Mutating a minibinder against a YdhG-like domain protein

The target is a YdhG-like domain-containing protein from Rhodoluna lacicola.

Target sequence: MTVIDDYLKTVSPEQRKLLEEVRQEMRRLLPDAEEAISYGLPCFKVPGGVVGGFAANKNFCSYYPFSGTTLGALKSDLANYSQTLSALHFTNEKPLTKKIIKLLVAHRLKQISEGYGKKRPNRSFTANPQGIYLFGP

Starting minibinder: DLARAVLRASDRQLRRLAEAVLPLLQRILRESDDADVRARAYDGRAGVGEVLEILDNGIFRPEQREYFAEIFTSAPYRDEVEALARRYAQ

Nothing here was measured experimentally; both the structures and the effects on binding are computational predictions.

The first mutant, G49->D in the binder's third helix, ranks worse than the starting design. Neither version settles into a reliable position on the target, so there are no trustworthy contacts to explain the difference. The starting design stays as the parent sequence, the best design so far and the one on which the next mutant is built.

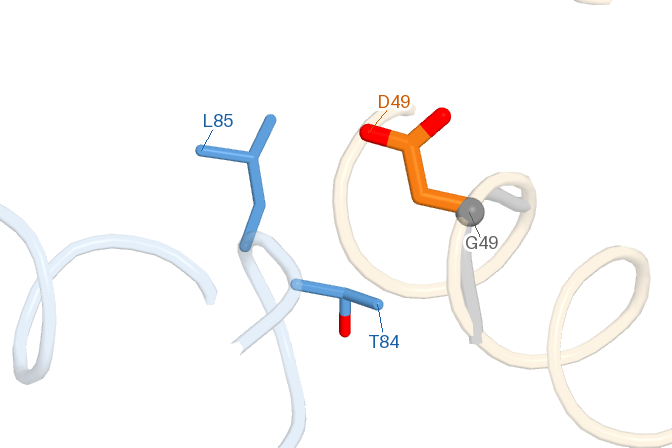
G49->D near target T84 and L85, with the old binder laid onto the new pose, the old residue in gray, the new one in orange and target residues in blue. Each close-up shows one of several predicted models, with close polar atoms joined by dashes; the text counts only contacts that most of the models share.

With L52->F, in the same helix, predicted binding is weaker. Phenylalanine keeps the position hydrophobic but is larger and more rigid than leucine. The binder's placement remains uncertain, so the loss cannot be traced to any particular clash, and L52 stays.

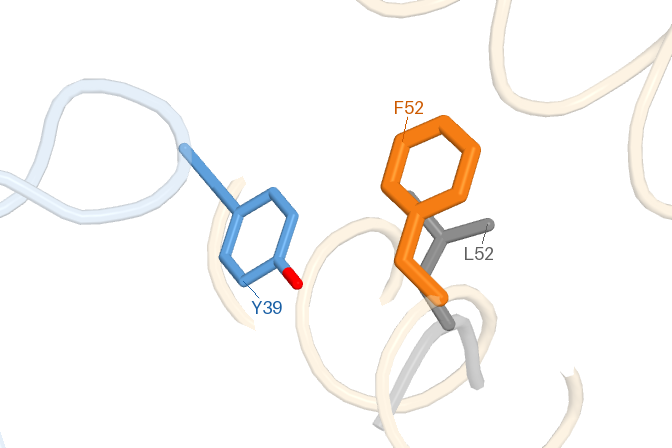
L52->F on the binder, shown with target Y39.

Y42->L, also in helix 3, ranks far better. The binder now has a credible placement, with L42 lightly brushing target L41, A55, A56, N57 and Y64. Such light contact is unlikely to supply much binding energy itself. A more plausible reading is that tyrosine is too bulky for this spot, or its hydroxyl is poorly accommodated, while leucine lets the helix lie against the target. This mutant becomes the parent sequence.

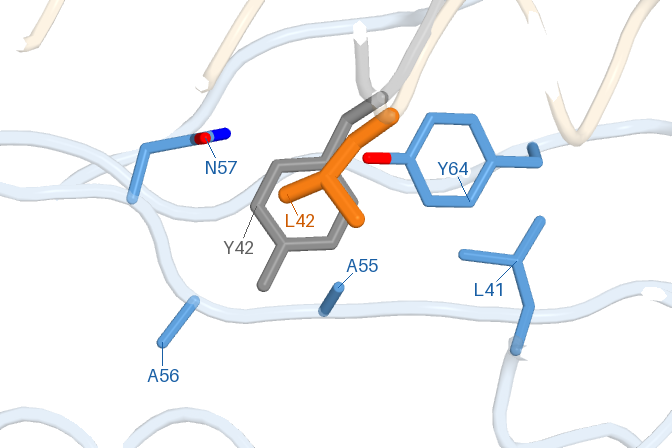
Y42->L among target L41, A55, A56, N57 and Y64.

Shrinking that side chain further with L42->A is predicted to be harmful. Alanine still grazes target N57 and Y64 but no longer reaches L41, A55 or A56. Elsewhere, binder A39 comes to rest against target F60 and binder D43 gains a hydrogen bond to target H89, without making up the loss. Taken together, tyrosine, leucine and alanine suggest a space suited to a medium-sized hydrophobic group. L42 is kept.

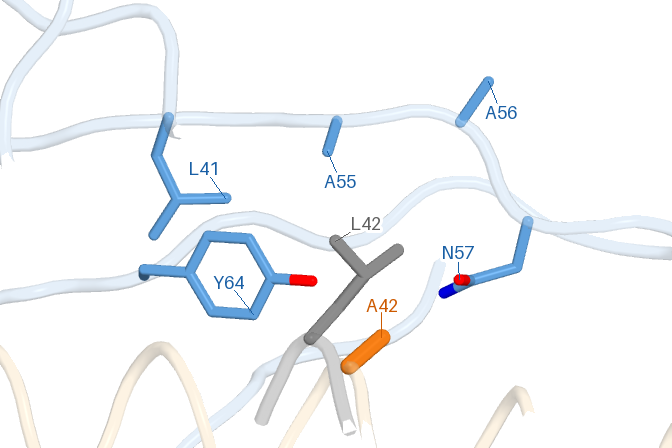
L42->A with target L41, A55, A56, N57 and Y64.

The helix 3 mutation R45->Q makes predicted binding much stronger. Arginine lies against target L41 and donates a hydrogen bond to the backbone of target Y39, whereas glutamine keeps the L41 contact and gives up the bond. The contacts alone do not explain the gain. Possibly a shorter, neutral side chain is easier to bury beside a leucine, since stripping water from a charged group can cost more than a hydrogen bond repays. Q45 joins L42 in the parent sequence.

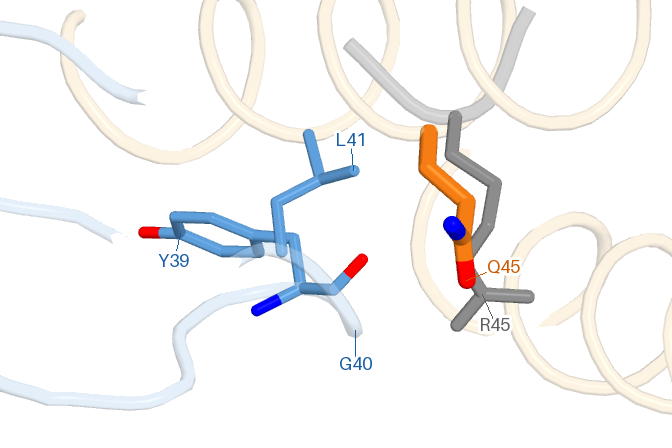
R45->Q beside target Y39, G40 and L41.

E66->A, in helix 4, ranks about level with the parent sequence. Neither side chain is in consistent contact with the target, which fits the indifference to losing this charge. The mutation is not carried forward.

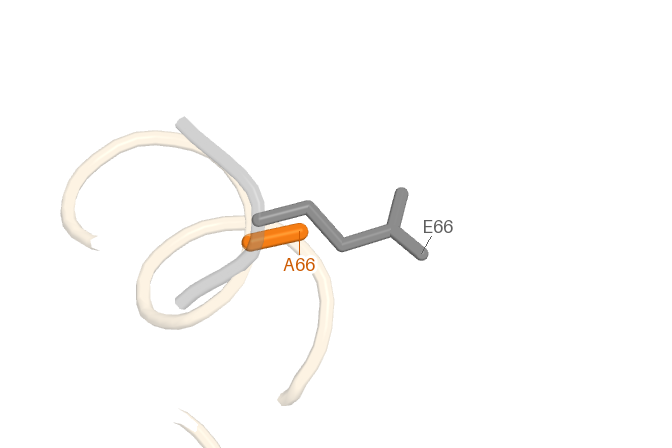
E66->A, with no target residue near enough to draw.

The double mutant Q13->I/G49->M is far inferior by the score. Position 13, in helix 2, has no lasting target contact in either form. Binder G49 only skims target Y39 and F66, while methionine presses against both and against S38.

The surrounding interface changes too. Binder Q26 and Q45 gain hydrogen bonds to the backbone of target Y39, but Q45 loses its packing with target L41, binder L52 loses its packing with Y39, and binder E53 loses a hydrogen bond to Y39. Methionine may be wedging into a place where glycine allows a close approach, although the two mutations are not separated here. Both are dropped.

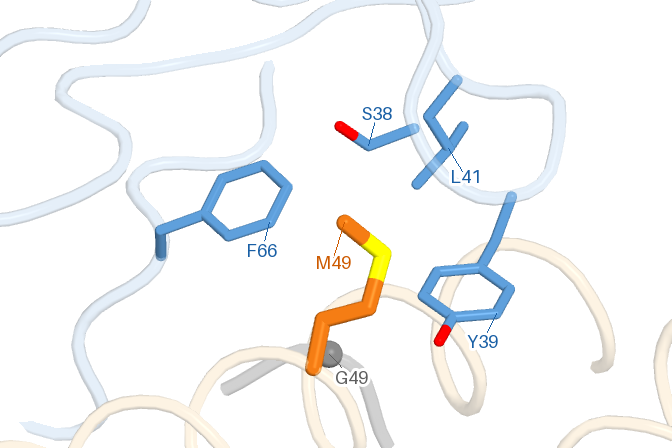
G49->M with target S38, Y39, L41 and F66.

In helix 1, R8->L is predicted to be harmless but brings no gain. Neither residue engages the target steadily, so the new hydrophobic group has no partner there. The parent sequence keeps R8.

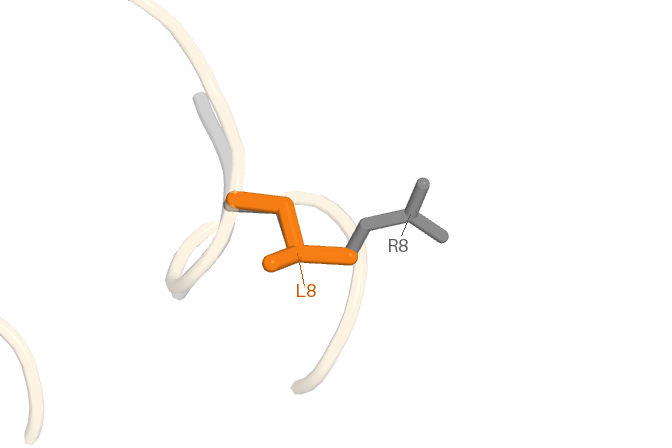
R8->L, with the old binder laid onto the new pose and no target residue close enough to show.

Predicted binding is essentially unchanged for R12->Q/N57->Q. Position 12 stays clear of regular contact with the target. Binder N57, in helix 3, rests against target G117 and shares a backbone-to-backbone hydrogen bond with K118. Glutamine instead lies against K118 and hydrogen bonds to the backbone of target G48. This looks like an even trade of contacts, and neither mutation is kept.

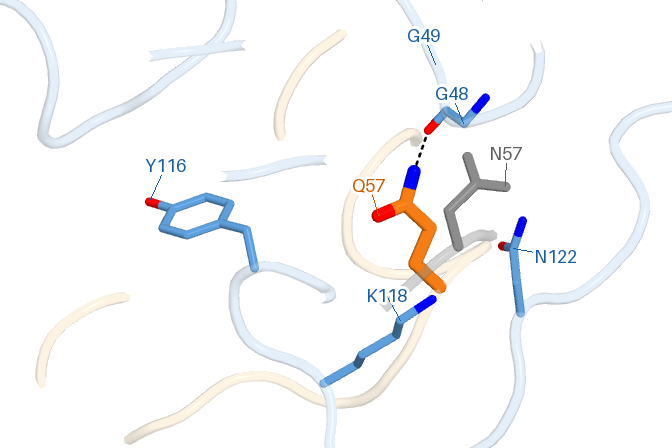
N57->Q with target G48, G49, Y116, K118 and N122, the old binder laid onto the new pose.

E53->V/Y67->Q ranks far worse. In the parent sequence, E53 of helix 3 nestles against target Y39, G49 and V50, hydrogen bonds to Y39 and the V50 backbone, and forms a salt bridge with R108. Valine's side chain can make none of those polar interactions and keeps only a faint contact with Y39 and R108.

Meanwhile, binder Y67 in helix 4 covers target G68 and L85. Glutamine stays against G68 and hydrogen bonds to its backbone, but loses the hydrophobic contact with L85. A backbone hydrogen bond between binder D43 and target S86 also disappears. Losing the glutamate's network is a likely cause of the drop, but losing the aromatic ring may contribute as well. E53 and Y67 remain.

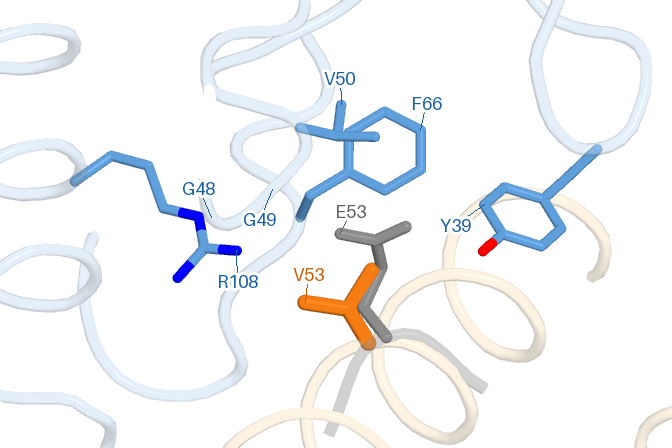
E53->V with target Y39, G48, G49, V50, F66 and R108.

I54->L in helix 3 is neither superior nor inferior by the score. Both isomers lean on target Y116, so this contact seems to tolerate a change in side-chain branching. I54 is retained.

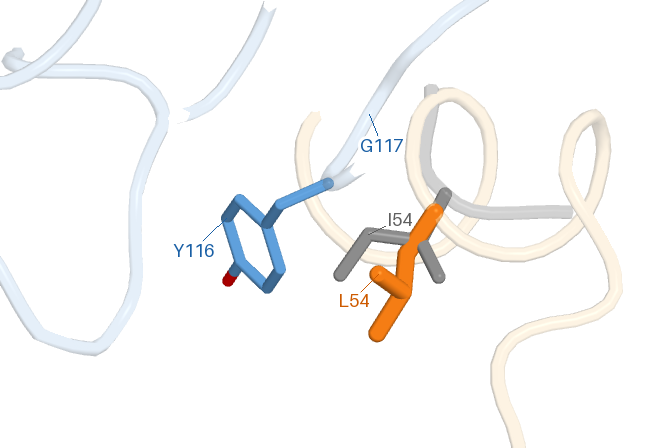
I54->L next to target Y116 and G117.

The pair L7->E/D11->L, in helices 1 and 2, is predicted to be helpful. Neither position holds a persistent contact with the target before or after. The interface differences are elsewhere: binder I59 now sits against target G115, and the backbone hydrogen bond between binder D43 and target S86 is lost. An indirect effect on the binder's shape or seating is possible, but the contacts do not establish the cause or show which mutation matters. Both enter the parent sequence.

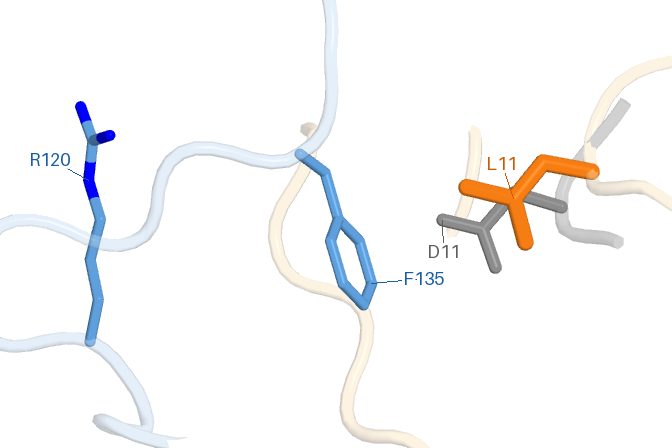
D11->L, shown with target R120 and F135.

Against this updated parent sequence, Q64->R leaves predicted binding about where it was. This helix 4 position finds no stable partner on the target with or without the positive charge, and Q64 stays.

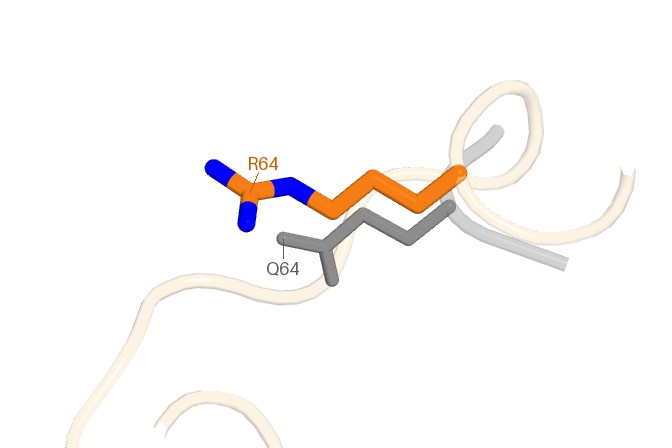
Q64->R, with no target residue within drawing range.

For D43->Y/I71->T, predicted binding is much weaker. In the parent sequence, D43 of helix 3 hydrogen bonds to target T84, and I71 of helix 4 just reaches target L85. The mutant can no longer be placed reliably, so its contacts are unknown. Both mutations face the same target loop, where a bulky ring could crowd the aspartate's site and threonine would offer L85 less hydrophobic surface. Either or both could be responsible, and neither is adopted.

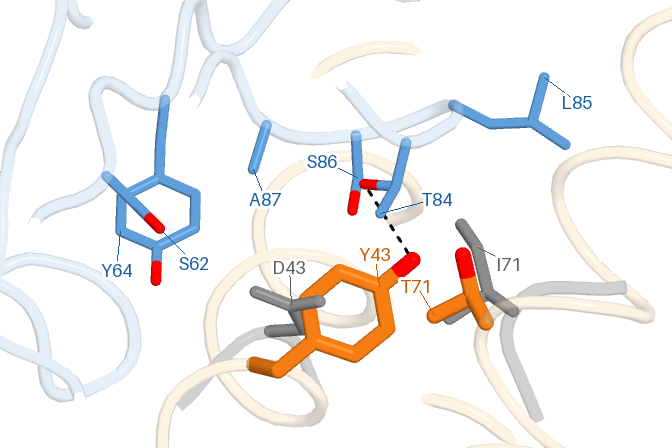
D43->Y/I71->T with target S62, Y64, T84, L85, S86 and A87.

N57->H ranks about the same as the parent sequence. Binder N57 by now makes only glancing contact with target G48, and histidine sits against that glycine more fully. As in the earlier mutant containing Q57, different contacts here bring no clear advantage, so asparagine stays.

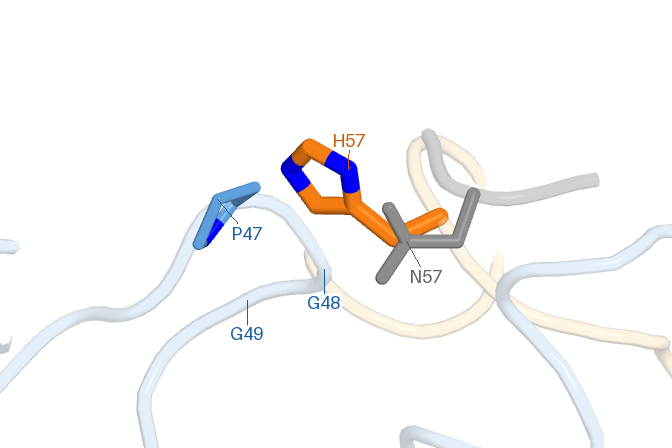
N57->H beside target P47, G48 and G49.

F60->Y, in a binder loop, is predicted to be harmless, with no benefit either. Neither ring maintains contact with the target, so the added hydroxyl presumably has little to act on. The parent sequence is unchanged.

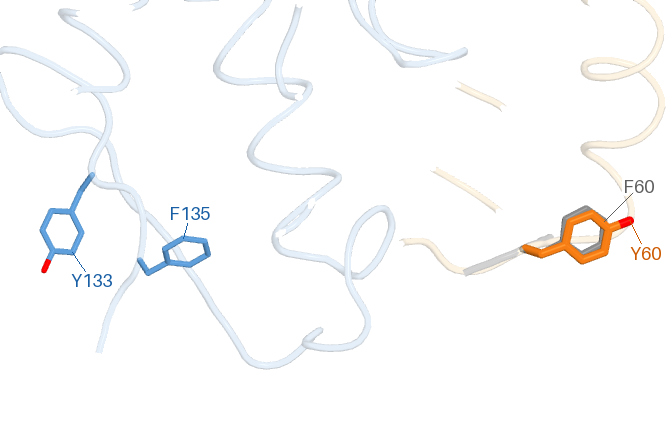
F60->Y, shown with target Y133 and F135.

E53->D/I59->R comes out roughly equal by the score. The shorter aspartate loses the contacts with target Y39 but keeps the packing against target G49, the hydrogen bond to the V50 backbone and the salt bridge with R108. At loop position 59, arginine preserves isoleucine's contact with target G115 and adds a hydrogen bond to the backbone of target G48, while bringing its positive charge close to that of R108.

Gains and losses may cancel, so neither mutation can be called neutral by itself. Still, the contrast with the mutant containing V53 is consistent with the carboxylate being the important feature at position 53. The pair is not carried forward.

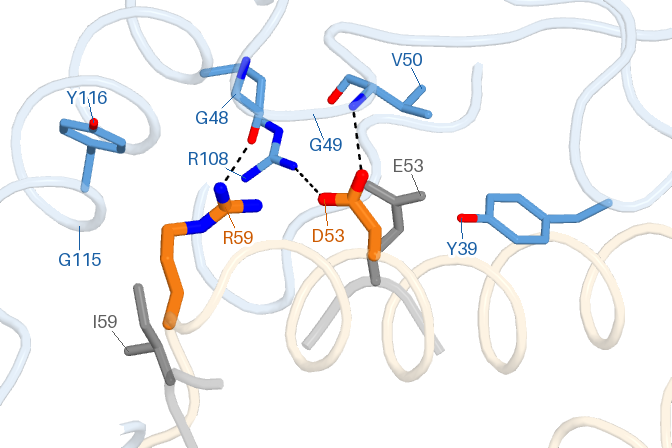
E53->D/I59->R with target Y39, G48, G49, V50, R108, G115 and Y116.

The best design overall is L7->E/D11->L/Y42->L/R45->Q. It ranks far better than the starting design and has a confidently predicted interface.

Final sequence: DLARAVERASLRQLRRLAEAVLPLLQRILRESDDADVRARALDGQAGVGEVLEILDNGIFRPEQREYFAEIFTSAPYRDEVEALARRYAQ

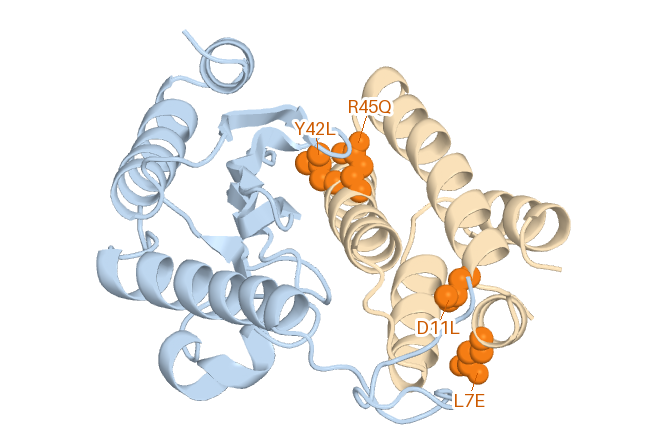
The whole final complex, with the target in pale blue, the binder in pale orange and the side chains changed by L7->E/D11->L/Y42->L/R45->Q as orange spheres.

For this target, the predictions favor a binder that lays helix 3 across the target's strands and neighboring loops. The clearest preferences, each isolated by single mutations, are a medium-sized hydrophobic residue at binder position 42, with leucine ahead of both tyrosine and alanine, and neutral glutamine over arginine at 45, where it meets target Y39, G40 and L41. Further along the helix, binder A46 fits against target Y64 and binder L52 against target Y39, which also contacts L22 from helix 2. Binder E50 lies along target F66 and S67 and hydrogen bonds to the G68 backbone.

With less certainty, because the evidence comes mostly from double mutants, the predictions favor glycine at binder position 49 and an acidic side chain at 53 that reaches target R108 and the V50 backbone. They also favor preserving the residues that face target T84 and L85: a small hydrogen-bonding D43, an aromatic Y67 and a hydrophobic I71. Binder E70 adds packing against that loop, and binder A35 and I59 extend the modelled interface to target K58 and G115, respectively.

The predictions argue against a large ring or a very small side chain at binder position 42 and against arginine at 45, and probably also against bulk at 43 or 49 and loss of the carboxylate at 53. The changes tried at 8, 12, 54, 57, 60, 64 and 66 make little difference. The largest predicted gains come from smaller side chains at 42 and 45, which suggests that fitting this surface in size and charge matters more than simply adding contacts.